The target was inorganic pyrophosphatase from Mesorhizobium japonicum: MRIEAIATGKNPPEDVNVIIEVPIGGEPIKYEMDKEAGTLFVDRFLHTSMRYPGNYGFVPHTLSGDGDPIDVLVCNTRALVPGCVINVRPIGVLVMEDNAGQDEKVIAVPSPKLTLRYENVTEYTHLPEITRQQVQHFFEHYKDLEPGKWVKIEGWHDSKYAKKMIVDAIERAKKGK

The starting design was a helical minibinder of 78 residues: QSVFVKLMARRKMKEPRRRAYREYKERAEAAGDEDALERLPEIMLKAAAQALEIVAANLDSMSEEEIFRLVLELMESQ

A model of the two together, with the target as the first chain:
């Protein structure tokens, strides 16, 4: 895969492209893209049996405050093939702190061009409450049995916050090269 | 070093690199070092590339804590 050839989005921050690493509901395996090799590696087998509550990946050509591309959880219901690219709309952010510092997960839904199913979902609060609770519960606990690892949830932020994060991350990535 | 060893080294470096980035950024912010903050992506990329050679050569013997300190020192030397 040529990650560098994949655009950040058609009209970022209103939409972005996400390279999928971990599928919704799959085996508790944390896959990660090696961005120089352009392929997935097994980062680790999770010690819990928890499964990702959405399709998880990153936005190309972005640099978050922790030095990695922006992480995105895509809140659709069908499992996506790891390594595929999906265009999405940001609807919020889940902010947490972990053993390596502050971490943010952008929450998104597939773009209307791909499906009309989410056309009326523009904010994370439009997701069912149980869905939001499952997402938060997953990120809070999926590292619980890993020595020295922990997560503390700080809270949710709206789509305006998510879009600002994306703009800042695009600008930061341009300065990095 | 083989391509595979370097791939494994990049994976082992992920969390220590994030820690070093955060620590360097916080120190630069506290010092009011606007030049360092503006150059932060460049500093991280250069330090990570330099650290990769050392970590790959010592893949089995370096702890995450040692990698964190290495990356942070390299960032500070940029």

The target site comprised strands bearing F41 among the acidic E32, D34 and D43, two glycine- and aspartate-containing stretches at L63–D68 and D98–D103, and a basic tail at R172–K177. All structures and outcomes described here were predicted by a structural model and remain unverified by experiment. Each round edited the best design so far, termed the parent sequence.

In round 1, owing to R22F and E42R, the modelled complex strengthened. The starting design had no reliable placement on the target. Now F22, in the binder's first helix, lay against target D66, G101 and Q102, while R42, in the second, hydrogen-bonded to the backbone of target K175. Their contributions could not be separated, and both edits were kept.

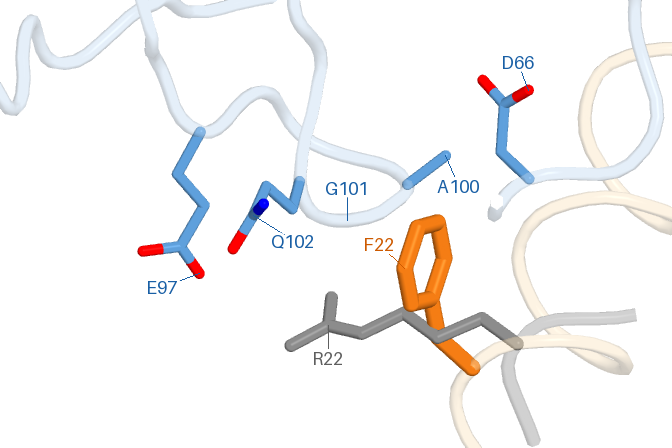
R22F beside target D66 and A100–Q102, with the old side chain gray, the new one orange and target residues blue. Only one of the repeated predictions is pictured each time, with dashes for its possible hydrogen bonds; a bond that most other predictions lack is treated as absent in the text.

In round 2, Y21L was likely, relative to the parent sequence, very detrimental to binding. Binder Y21 had rested on target G65 and D66 and hydrogen-bonded to the G65 backbone. Leucine offers neither a ring nor a hydroxyl, which may explain why, in this background, the binder could no longer be placed reliably.

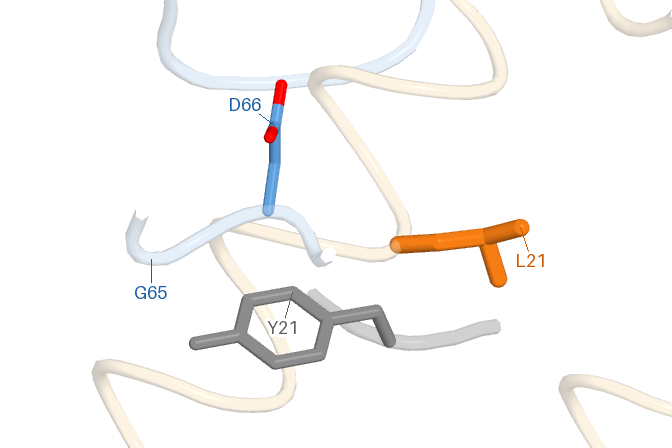
Y21L overlaid on the parent pose, beside target G65 and D66.

Applied in round 3, L7A was predicted to be highly beneficial for binding and was retained. Binder L7 had touched target D34, whereas alanine met both D34 and F41. Binder F4 also reached F41 and R17 hydrogen-bonded to the target G67 backbone, although R42 lost its bond to K175. The smaller side chain plausibly let the helix settle closer to the strands.

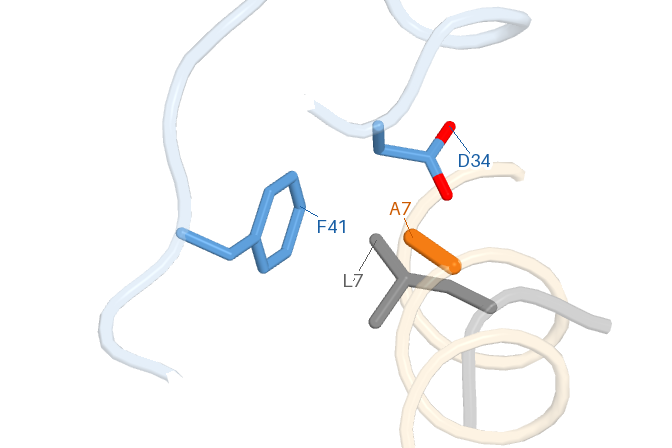
L7A beside target D34 and F41.

In round 4, Y21L and M44F appeared in the model to leave the binder much worse at binding. Binder Y21 had engaged target G65 and D66, and M44 had lain against G67. With both of these loop contacts altered, no dependable arrangement emerged, and the variant was discarded.

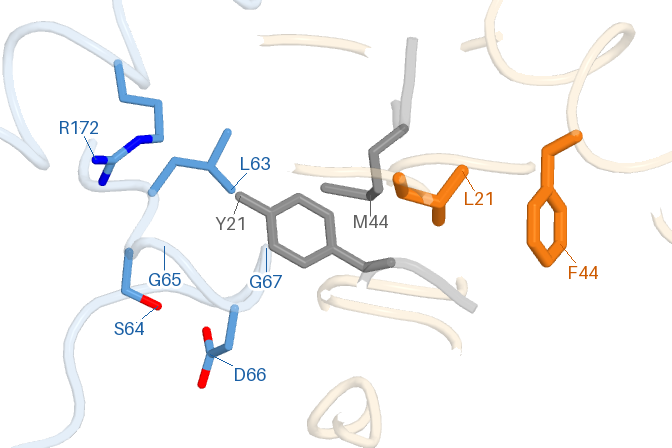
Y21L and M44F near target L63–G67 and R172.

Owing to Y21L alone, the predicted complex weakened sharply in round 5. As before, removing the tyrosine that bonded to target G65 left the binder's position uncertain, so alanine at binder position 7 had not made the edit tolerable.

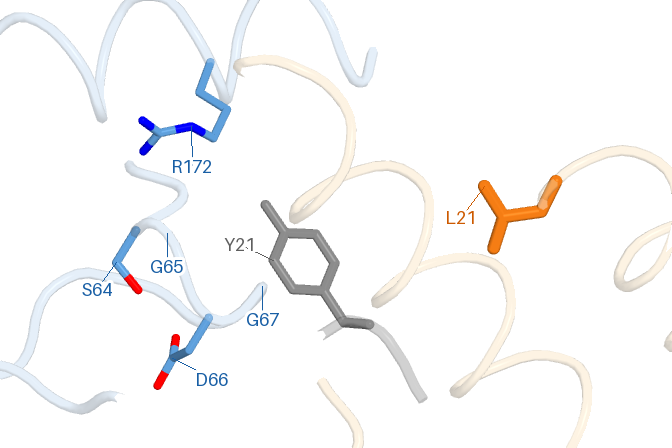
Y21L superimposed on the parent pose, near target S64–G67 and R172.

In round 6, M8L was expected to be neutral for binding relative to the parent sequence, and it was not adopted. Leucine lay against target F41 as methionine had, suggesting that either hydrophobic side chain suited the ring. Binder M44 lost contact with target G67 at no evident cost.

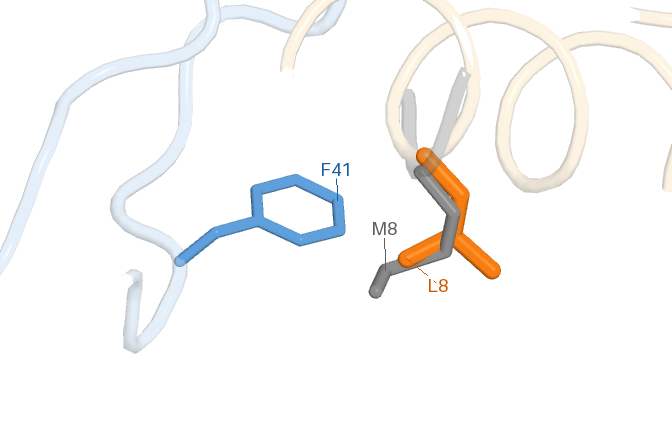
M8L beside target F41.

Applied together in round 7, Y21L, M44F and A48Q were predicted to benefit binding, and all were carried forward. Binder L21 still touched target D66 but lacked tyrosine's bond to G65, and F44 replaced methionine against G67. Binder E15 gained contact with target A100, while R18 lost its salt bridge to D66. Only A48Q distinguished this variant from that of round 4, so it accounted for the reversal in this background. The contacts did not explain why, since neither residue at position 48 steadily touched the target.

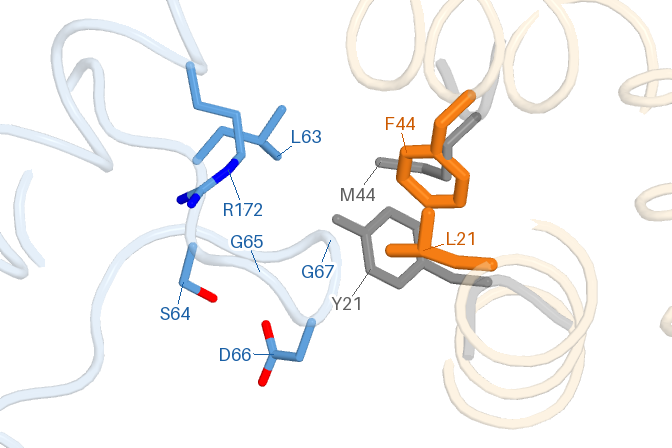
Y21L and M44F beside target L63–G67 and R172.

In round 8, the model indicated that R11G, K14I and F22W left the binder far worse at binding, with no credible placement. Binder R11 and K14 had formed salt bridges with target D43 and E32, respectively, and F22 had spanned G65, D66, G101 and Q102. Lost charge pairing, a helix loosened by glycine or crowding by tryptophan could each have contributed.

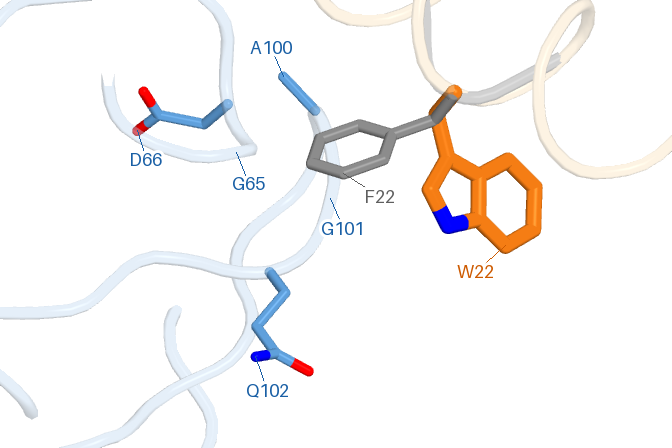
F22W overlaid on the parent pose, among target G65, D66 and A100–Q102.

With E15A, L21Y and F68Y in round 9, the computed complex weakened greatly. Alanine removed binder E15's hydrogen bond to target N99, contact with A100 and salt bridge to K149. Binder Y21 recovered its bond to G65 and R18 its bridge to D66, but A7 parted from D34 and R19 from A100. Binder position 68 made no lasting contact either way. Restoring the tyrosine bond evidently did not offset the other changes.

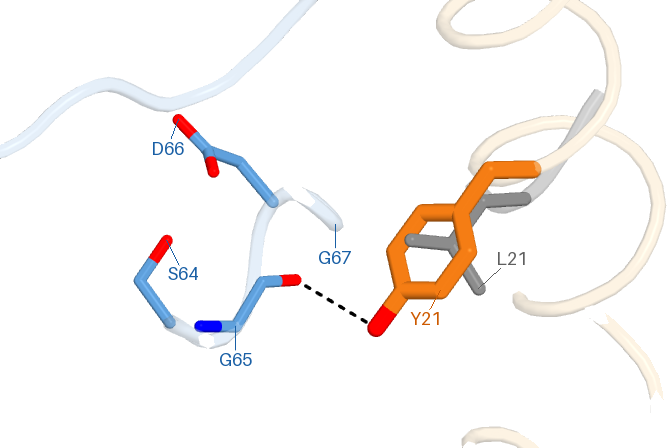
L21Y beside target S64–G67.

In round 10, F22L was, by prediction, detrimental to binding relative to the parent sequence. Phenylalanine had covered target G65, D66, G101 and Q102, whereas leucine only grazed A100. Binder E15 also lost its packing against A100, although R18 regained a salt bridge to D66. Leucine probably lacked the reach to engage these stretches of backbone.

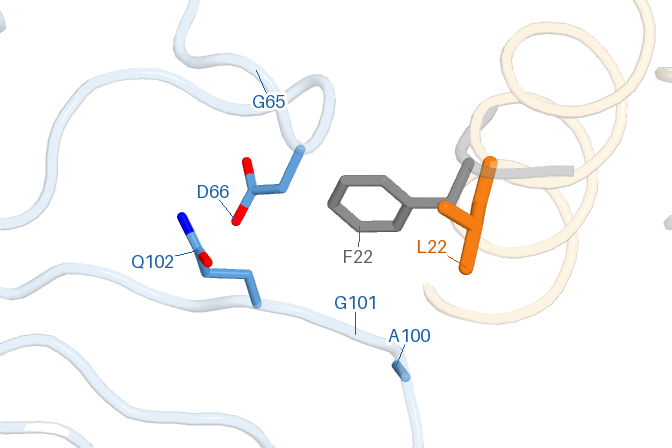
F22L among target G65, D66 and A100–Q102.

Applied in round 11, F4Y and A7H were predicted to be neutral for binding and were not kept. Binder Y4 lost phenylalanine's contact with target F41. H7 still touched D34 and F41 and added a hydrogen bond to D34, while binder R10 gained a salt bridge to E36. Gains and losses may have cancelled, and small size was apparently not the only solution at position 7.

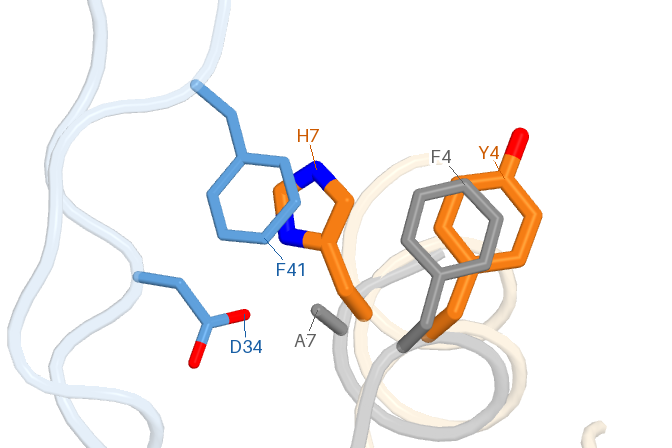
A7H and F4Y beside target D34 and F41.

In round 12, F4L, R10H and P41H appeared to leave the modelled binder much worse at binding, without a well-defined position. Binder F4 had touched target F41, R10 had paired with D34, and P41 had rested against R172 and K175. Histidine, shorter and mostly uncharged, would poorly replace arginine in a salt bridge, but no edit was isolated.

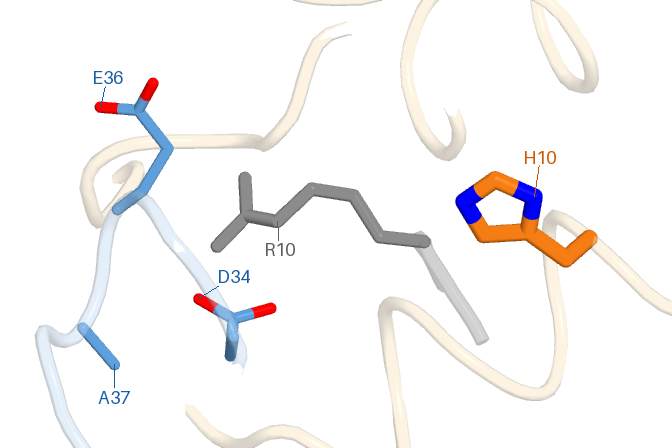
R10H superimposed on the parent pose, near target D34, E36 and A37.

With E15A and F22R in round 13, the predicted complex stayed about as strong as before, and the parent sequence stood. Binder A15 made no steady contact, and R22 exchanged the ring's packing for a hydrogen bond to the target A100 backbone. Binder R18 left D98, A100 and G101 to pair with D68. These new polar contacts may have compensated, with the long arginine at position 22 reaching backbone that leucine could not.

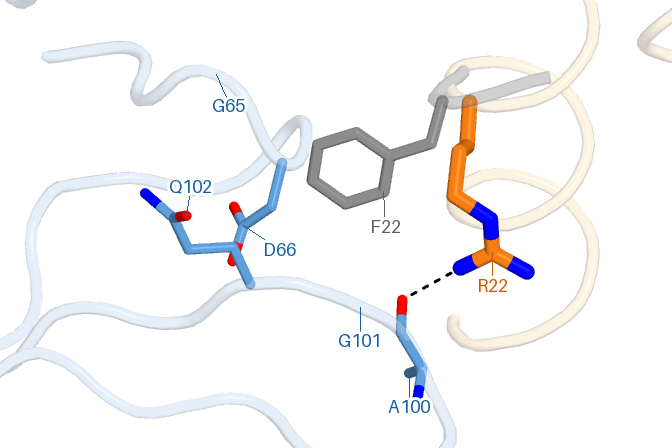
F22R among target G65, D66 and A100–Q102.

In round 14, E15H, P41Y and F44Y were expected to be strongly detrimental to binding relative to the parent sequence. Binder E15 had paired with target K149, P41 had met the basic tail, and F44 had lain on G67. The variant could not be positioned with confidence, perhaps through lost charge pairing or added bulk on the second helix.

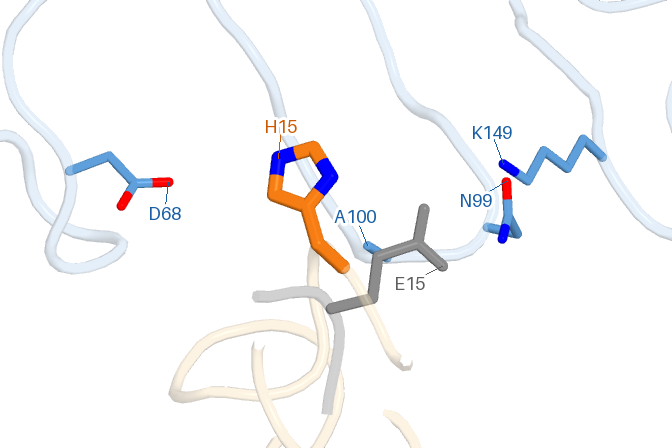
E15H near target D68, N99, A100 and K149.

Applied in round 15, R17T, R18Y and E38Q were predicted to harm binding severely. These binder residues had formed salt bridges with target D68, D98 and K175, respectively, and R18 had also bonded to the backbone of G101 and Q102. The neutral replacements gave no reliable complex, consistent with a collective need for complementary charge.

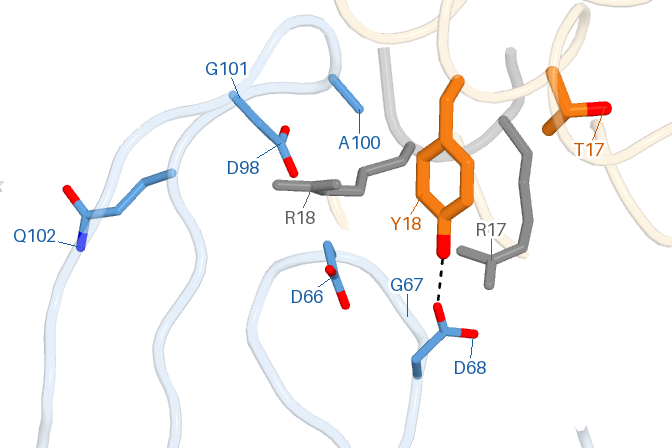
R18Y and R17T near target D66–D68, D98 and A100–Q102.

In round 16, P41A appeared in the model to leave the binder far worse at binding. Proline had sat against target R172 and K175, and with alanine the binder's placement became uncertain. The ring may have supplied a close fit or a backbone constraint that alanine, like histidine and tyrosine earlier, could not reproduce.

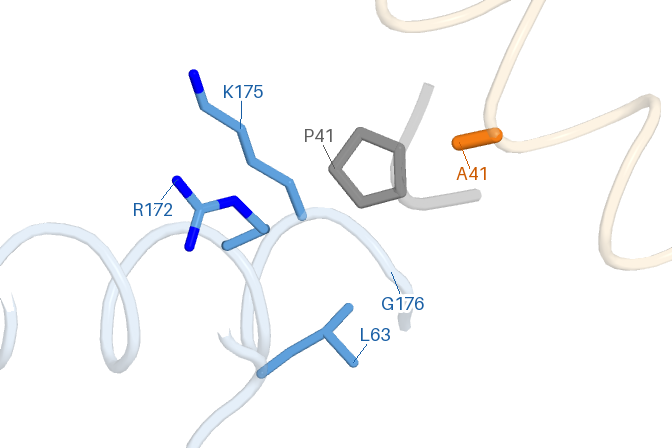
P41A overlaid on the parent pose, near target L63, R172, K175 and G176.

The best design, predicted to bind far better than the start, arose in round 7 and carried L7A, Y21L, R22F, E42R, M44F and A48Q: QSVFVKAMARRKMKEPRRRALFEYKERAEAAGDEDALERLPRIFLKAQAQALEIVAANLDSMSEEEIFRLVLELMESQ

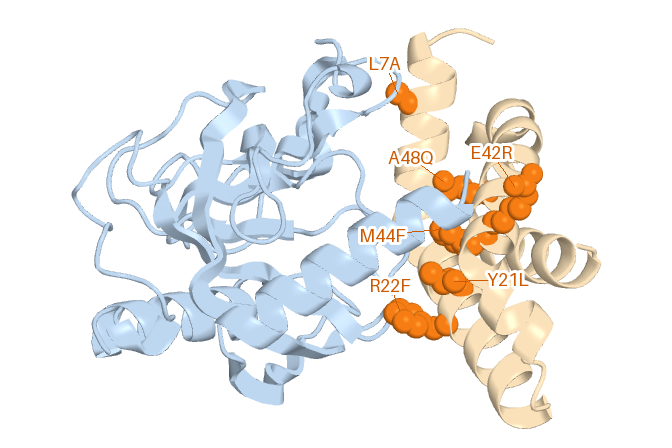
The final complex, with the target pale blue, the binder pale orange and side chains differing from the start as orange spheres.

Overall, the predictions favored a first helix presenting basic R10, R11, K14, R17 and R18 to the target's carboxylates, although these were only edited in combinations. Near target F41, they favored hydrophobic residues at binder positions 4 and 8 and alanine over leucine at 7, with Y4 and H7 tolerated together. Position 22 suited a side chain with reach, either phenylalanine or, alongside E15A, arginine. On the second helix, the preferred design met the target's tail with acidic E38, compact P41 and backbone-bonding R42. Binder L21 and F44 were favored against the target's D66–G67 segment only in the company of Q48. The predictions argued against leucine at 22, leucine at 21 without those partners, replacing P41, and removing several complementary charges at once.